The starting design is a 125-residue nanobody, modelled with its binding loops gathered around the C-terminal tail of its target and resting against the neighbouring strands. That target is the molybdopterin synthase sulfur carrier subunit from Actinomycetes.

Target sequence: MKTVQTTETAVVTLTVRYFAAAKAAAGTAEEQLEVPAGATIDEALAAARSRHDTEFARVLERCSFLLDEVAVRDKSQVVHEGATLDVLPPFAGG

Starting design: QVQLVESGGGSVQAGGSLRLSCAASGKTLRSYIVGWFRQAPGKEREGVAALIPILDITYYADSVKGRFTVSLDNAKNTVYLQMNSLKPEDTALYYCAAVDILNWDGDGPEAFDYWGQGTQVTVSA

In silico complex, binder last:
């Protein structure tokens, strides 16, 4: 593993935190994801979807996000090492 | 610790308007979810509207959509509920409630940690 294929620049690790209906759909309050360096929020969300079922994917489509406690307006934004991505579903209405 | 104080309730004829205020002290509401709830006599407390300031997102119960508007004045740390086209069925004790967004686990009354004492709204036919 210590060859010319060093990976310290190849992946970053982020924490994803799930709230309310997103927590129920994920089955956990948080998880760690490893994604390629340079990955966008969209790509991190795709990685999260691949670890969960179709109900999670459906819930995720309706969610809003914070990256390091800042509202995400553009999911093409790159995630950095050690970032926290918060997944906030809409209100269910009751 | 957040403390919430509602005001602006009163009596009005159907079709009228009222604006409720929810003044917060202790912490700014920017990082909270703020909800308006109401309880009529003999009924359970129900959600009316909610605001997630950091996301600039609002939610309204179907029964009040188009008539009620929730907003936040950050400088005054105060949430407002503008109630237009009031109906007798809007008669209730109105509460504001708040929860830290990072503790959010549901959208019913049980998910909110801080509550005001309530302000009465009475709408006569």
């Amino acid at each position: 593993m210590k060859t010319v294929q060093t990976t310290e620049t190849a992946v970053v690790t982020l924490t994803v935190r799930y709230f309310a209906a997103a927590k129920a759909a994920a089955g956990t309050a948080e998880e760690q994801l490893e994604v390629p360096a340079g990955a966008t929020i969209d790509e991190a969300l795709a990685a999260a979807r691949s670890r969960h079922d179709t109900e999670f994917a459906r819930v995720l489509e309706r969610c809003s996000f914070l990256l390091d406690e800042v509202a995400v307006r553009d999911k093409s934004q790159v995630v950095h090492e050690g970032a926290t991505l918060d997944v906030l579903p809409p209100f269910a209405g009751g | 610790q957040v403390q919430l104080v509602e005001s602006g309730g009163g009596s009005v004829q159907a079709g009228g308007s009222l604006r409720l205020s929810c003044a917060a002290s202790g912490k700014t509401l920017r990082s909270y979810i703020v909800g308006w709830f109401r309880q009529a006599p003999g009924k359970e407390r129900e959600g009316v509207a909610a605001l997630i300031p950091i996301l600039d997102i609002t939610y309204y119960a179907d029964s009040v959509k188009g008539r009620f508007t929730v907003s936040l004045d950050n400088a005054k740390n105060t949430v407002y509920l503008q109630m237009n086209s009031l109906k007798p069925e809007d008669t209730a004790l109105y509460y504001c409630a708040a929860v830290d967004i990072l503790n959010w686990d549901g959208d019913g009354p049980e998910a909110f940690d801080y509550w005001g004492q309530g302000t009465q709204v009475t709408v006569s036919a």

Every structure and binding change here is a computed prediction, unconfirmed by measurement. Numbering runs sequentially along each chain, not by an antibody scheme.

The target's Phe91 is the hub, touched by side chains from all three loops, including the binder's Ile33, Ala50, Tyr59, Trp104 and Phe112. Nearby, the binder's Ile54, Leu55 and Ile101 cover a hydrophobic patch formed by the target's Leu66 and Leu88. Each step mutates the best binder so far, the incumbent.

Step 1 is D107G, removing a CDR3 aspartate that hydrogen bonds to the target's backbone at Ala92 and Gly93. After this mutation, the binder shows a predicted loss in affinity. Glycine only grazes the tail, so the missing hydrogen bonds are the likely cost.

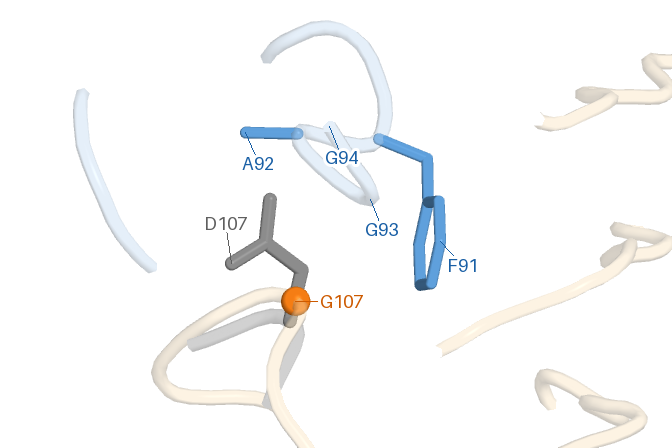
D107G, with the old side chain in gray, the new residue in orange and the target's Phe91 to Gly94 in blue. In every panel, a dashed line is a polar contact in that particular model; the text goes by what most predictions agree on, which may be fewer bonds.

Let's talk about step 2, A50K with W104L. Both original residues touch the target's Phe91, and the tryptophan also meets its Ala20, Leu88 and Pro89. The pair badly hurts predicted binding, and no reliable pose emerges. A buried charge or the loss of a broad ring could each be responsible.

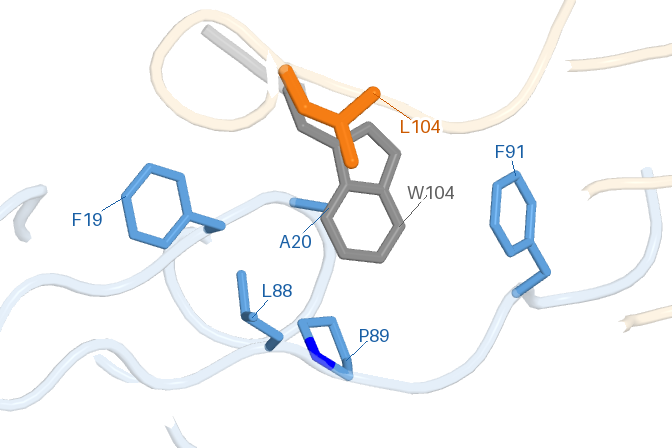
W104L, laid onto the earlier design's pose, near the target's Ala20, Leu88, Pro89 and Phe91.

Step 3, L102K, replaces a CDR3 leucine that skims the target's Arg17, Phe19, Glu69 and Asp86. This variant is predicted to be a weaker binder than the incumbent. Lysine forms a salt bridge with Glu69 but also approaches the positive Arg17, and repulsion may outweigh the attraction.

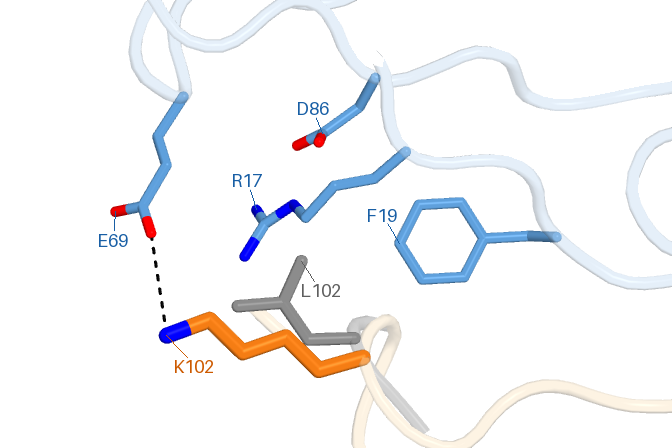
L102K among the target's Arg17, Phe19, Glu69 and Asp86.

Step 4 combines Y59W in CDR2 with D105E in CDR3. The tyrosine lies against the target's Phe91 and Gly93, while the aspartate forms a salt bridge with its Lys23. The predicted consequence is strengthened binding, and this becomes the incumbent. Both new residues keep the same partners. A broader ring or a longer acid might fit better, but this step cannot separate them.

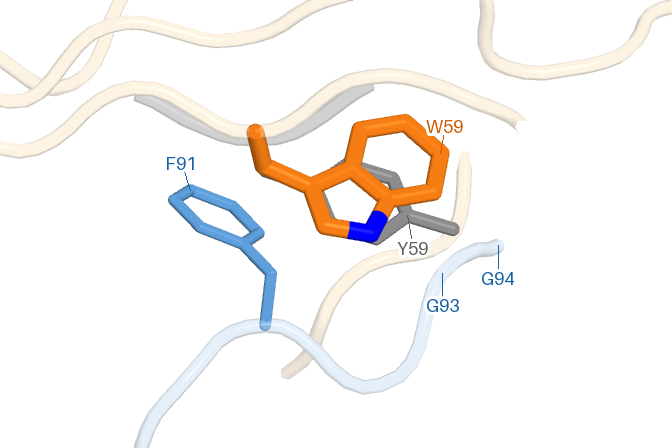
Y59W beside the target's Phe91, Gly93 and Gly94.

Step 5, E105K with D107Y, replaces the acids holding the target's Lys23 and tail backbone. After these mutations, computed affinity falls far below the incumbent's. The binder cannot be placed with confidence, plausibly because lysine would face lysine and tyrosine cannot mimic aspartate's hydrogen bonds.

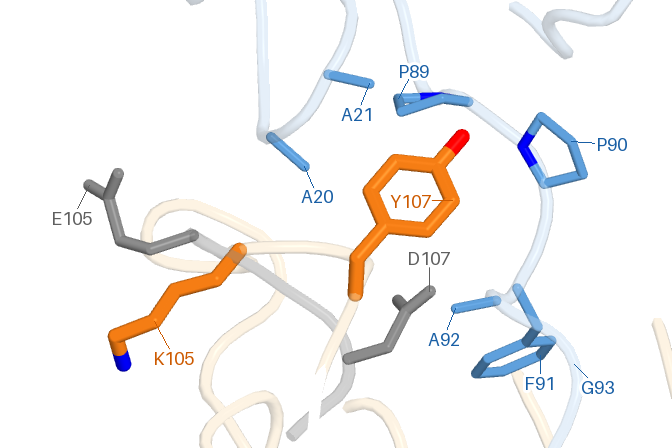
E105K and D107Y with the target's Ala20, Ala21 and Pro89 to Gly93.

Consider step 6, I101W with G108W, both in CDR3. The isoleucine rests on the target's Leu88, and the glycine brushes its Gly94. The pair severely hurts modelled binding. There is no dependable pose to inspect, though two large rings may simply not fit.

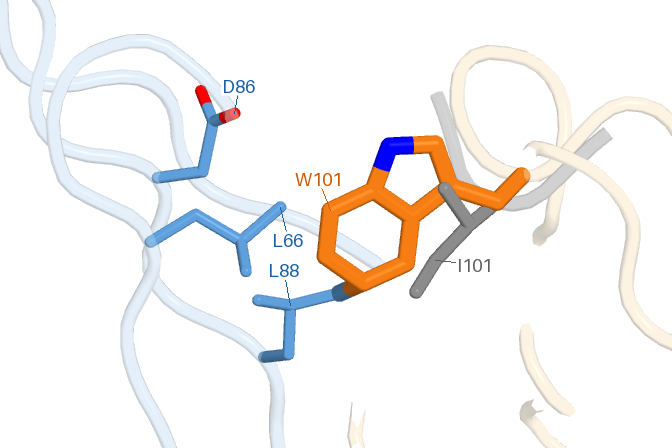
I101W near the target's Leu66, Asp86 and Leu88.

Step 7 pairs L102K with W104R. In the incumbent, Leu102 lies against the target's Phe19 and Glu69, and Trp104 supplements its packing with a backbone hydrogen bond to the target's Ala20. The variant is a weaker binder by prediction. Lysine again sits between opposite charges. Arginine bonds to the target's backbone at Pro89 and Pro90, but the tryptophan's contacts vanish, as does the bond from the binder's Asp107 to the target's Gly93. The new polar contacts seem a poor trade.

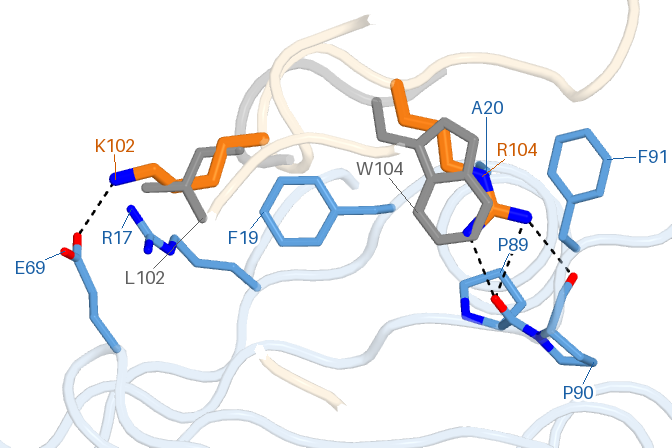
L102K and W104R with the target's Arg17, Phe19, Glu69, Pro89 and Pro90.

Step 8, W59Y, reverts the tryptophan covering the target's Phe91 and Gly93. The computed consequence is weakened binding. Tyrosine touches Phe91 and Ala92 instead. Since the binder's Glu105 stays put, this isolates a benefit of tryptophan, probably its larger surface against the tail.

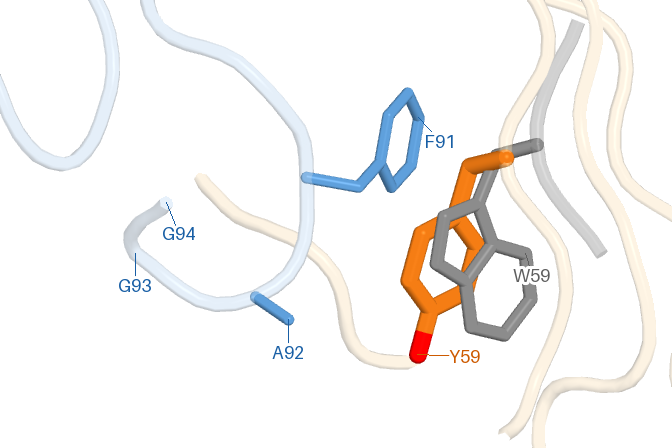
W59Y alongside the target's Phe91 to Gly94.

Step 9 makes W104Y and D107G, changing the ring that spans the target's Ala20, Leu88, Pro89 and Phe91, and the aspartate that grips its tail. After both, the binder shows roughly the same predicted affinity as the incumbent, which stays. Tyrosine keeps only Phe91, glycine makes little contact, and the binder's Leu102 gains the target's Asp86. These contacts do not explain why so much loss is tolerated.

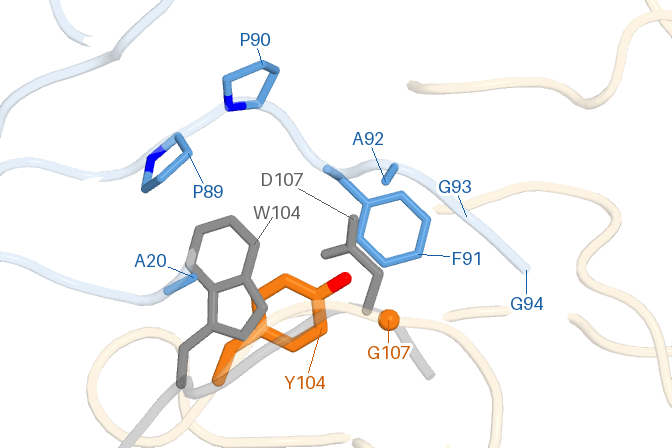
W104Y and D107G with the target's Ala20 and Pro89 to Gly94.

Let's look at step 10, I54T with L102S. The CDR2 isoleucine sits on the target's Leu66, and the leucine on its Phe19 and Glu69. Together the mutations greatly hurt predicted binding, leaving the pose uncertain. Both swap a greasy side chain for a smaller polar one, presumably giving up hydrophobic burial.

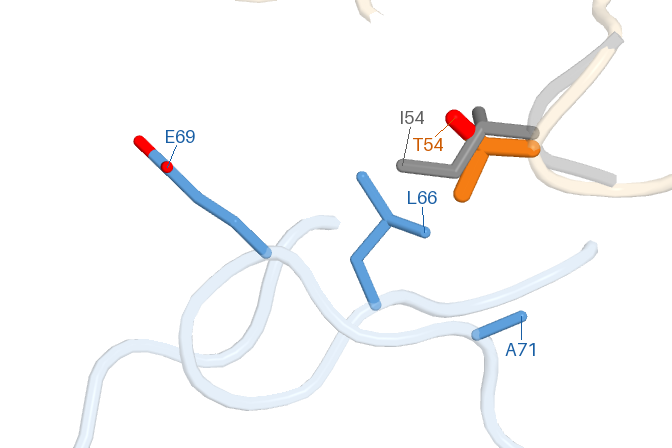
I54T near the target's Leu66, Glu69 and Ala71.

Step 11 makes I54T alone, isolating the residue that covers the target's Leu66. This variant is predicted to be a far weaker binder. Threonine only skims Leu66 and its surroundings, suggesting that this small hydrophobic contact matters a great deal.

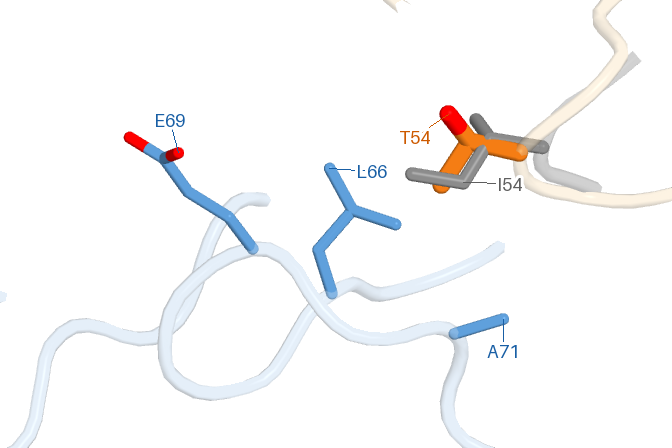
I54T as a single mutation, with the target's Leu66, Glu69 and Ala71.

Step 12, I54R with D107V, alters the same contact along with the aspartate bonded to the target's tail. The predicted consequence is greatly weakened binding, with no trustworthy pose. Arginine probably suits the leucine patch poorly, and valine's side chain cannot hydrogen bond.

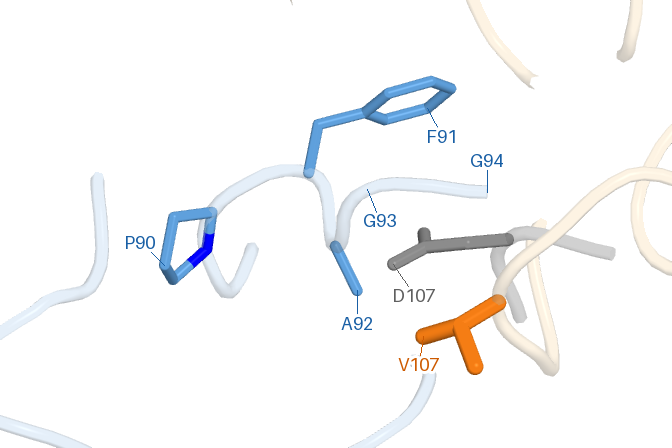
D107V beside the target's Pro90 to Gly94.

Step 13 is G106K, at a CDR3 glycine that hardly reaches the target's Ala20. After this mutation, the binder is expected to lose affinity. Lysine finds no lasting partner, so contacts say little; perhaps the loop benefits from glycine's flexibility.

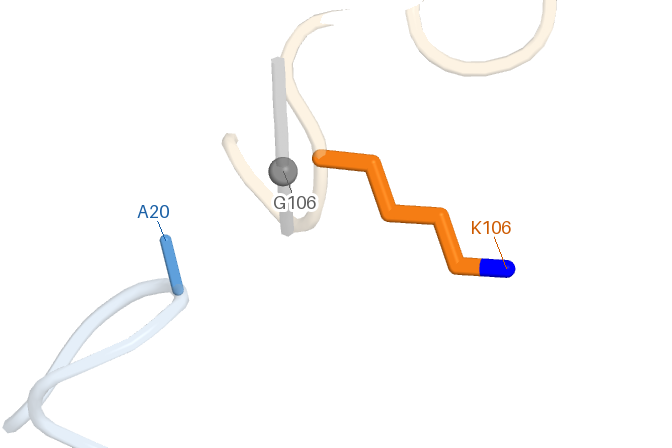
G106K near the target's Ala20.

Now take step 14, L55V with I101V. The CDR2 leucine touches the target's Ser64, Leu66, Ala71 and Leu88, and the isoleucine shares Leu88. The pair helps predicted binding greatly and becomes the incumbent. The binder's Val55 keeps only Ser64 and Leu88, while its Val101 still meets Leu88. No added contact explains the gain. Smaller side chains may let the loops settle better, though neither mutation can be credited alone.

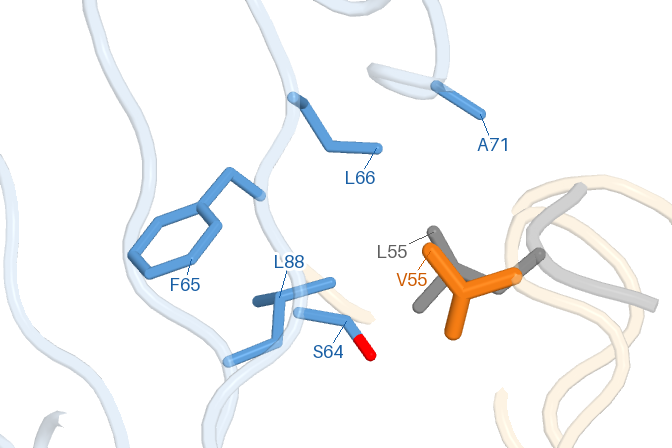
L55V among the target's Ser64, Leu66, Ala71 and Leu88.

Step 15, E105Y with D107I, replaces the acids paired with the target's Lys23 and its Ala92 and Gly93 backbone. The variant is computed to be a much weaker binder, and its placement is unresolved. Losing both polar anchors is a likely cause.

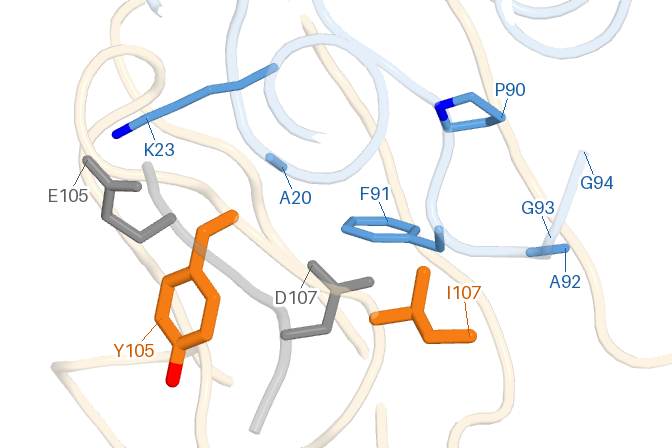
E105Y and D107I with the target's Lys23 and Pro90 to Gly94.

Step 16, I57D, changes a CDR2 isoleucine in only glancing contact with the target's Ser64 and Phe91. The modelled consequence is strengthened binding, and the mutation is carried forward. Aspartate hydrogen bonds to the backbone of Phe91, and the binder's Trp59 gains a bond to the target's backbone at Ala92. An underused position now appears to help pin the tail.

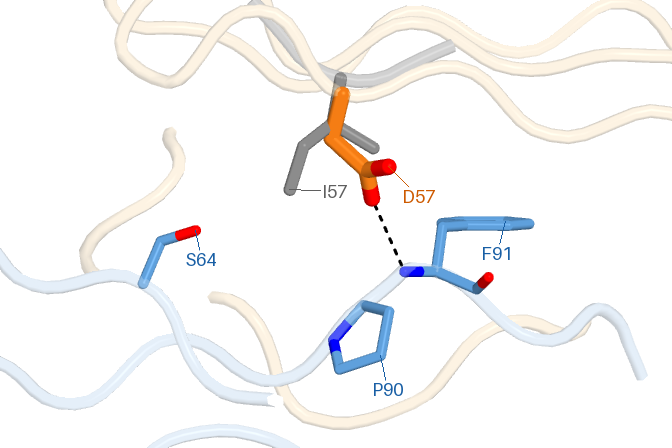
I57D beside the target's Ser64, Pro90 and Phe91.

Step 17 joins L102W, at the leucine on the target's Phe19 and Glu69, with D107L, at the tail-binding aspartate. After these mutations, predicted affinity drops sharply. The new tryptophan adds contact with the target's Leu66 and a hydrogen bond to its Asp86, but Leu107 touches the tail without bonding to it. The binder's Trp59 and Trp104 also lose their hydrogen bonds to the target's backbone. Those losses probably outweigh the added packing.

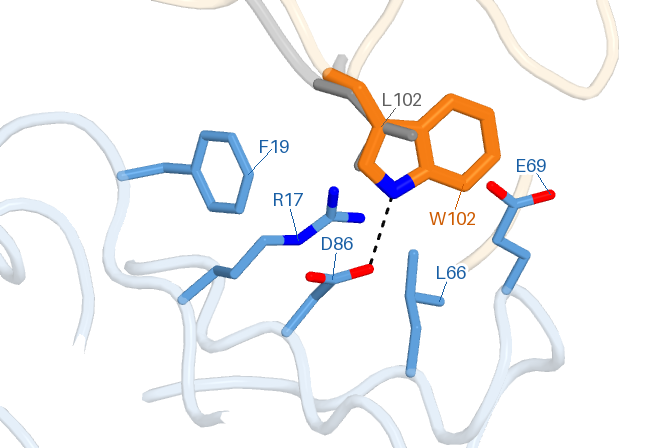
L102W among the target's Phe19, Leu66, Glu69 and Asp86.

Let's turn to step 18, E105D, which shortens the acid facing the target's Lys23. It leaves predicted binding about the same, and the incumbent stays. The salt bridge survives, suggesting that charge matters more than length here.

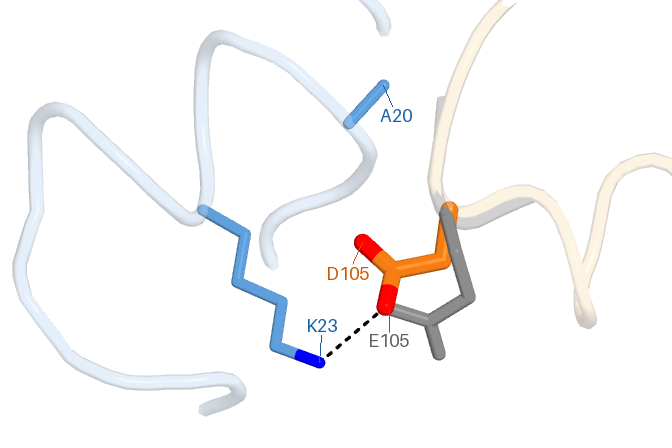
E105D near the target's Ala20 and Lys23.

Step 19 combines I33L, at the CDR1 contact with the target's Phe91, and G106R, at the glycine grazing its Ala20. The variant is essentially no different in predicted binding and is not kept. Leucine still meets Phe91, arginine finds no stable partner, and the binder's Trp59 loses its hydrogen bond. The contacts do not explain the tie, but glycine at 106 is apparently not essential.

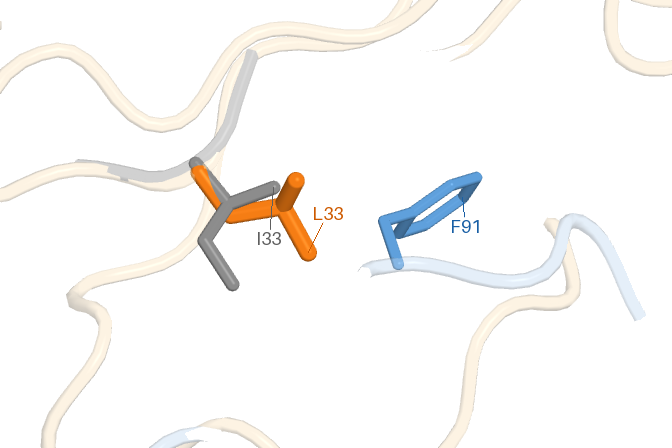
I33L beside the target's Phe91.

The best design is the one from step 16. It carries L55V, I57D, Y59W, I101V and D105E, has a confidently modelled interface, and is predicted to bind far better than the start.

Final design: QVQLVESGGGSVQAGGSLRLSCAASGKTLRSYIVGWFRQAPGKEREGVAALIPIVDDTWYADSVKGRFTVSLDNAKNTVYLQMNSLKPEDTALYYCAAVDVLNWEGDGPEAFDYWGQGTQVTVSA

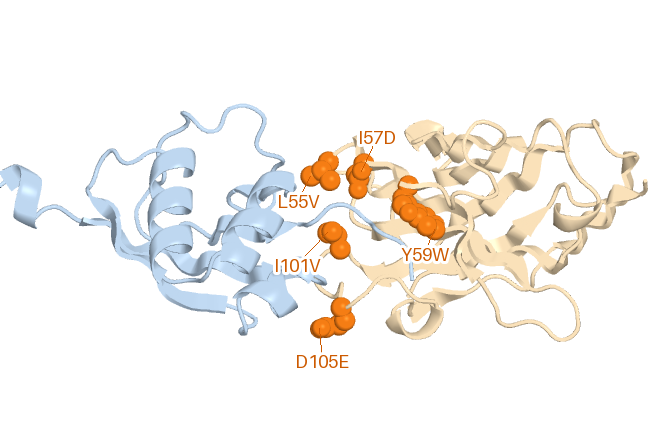
The final complex, with the target in pale blue, the binder in pale orange and side chains that differ from the start as orange spheres.

For this target, the predictions favor a binder that surrounds the ring of Phe91 and hydrogen bonds to the tail's backbone. The binder's Ile33, Ala50, Trp59, Trp104 and Phe112 provide the packing, with tryptophan preferred to tyrosine at 59. Aspartates at 57 and 107 supply hydrogen bonds, and either acid at 105 pairs with the target's Lys23. Over the target's strands, they favor modest hydrophobic side chains: isoleucine at 54 against Leu66, valines together at 55 and 101 against Leu88, and leucine at 102 against Phe19.

They argue against threonine at binder position 54, lysine at 102 or 106, paired tryptophans at 101 and 108, and removing the acids at 105 and 107 together. The binder's Trp104 and Asp107 are best kept: apart from one unexplained tie, every variant replacing either is predicted to bind more weakly, although most of those carry a second mutation.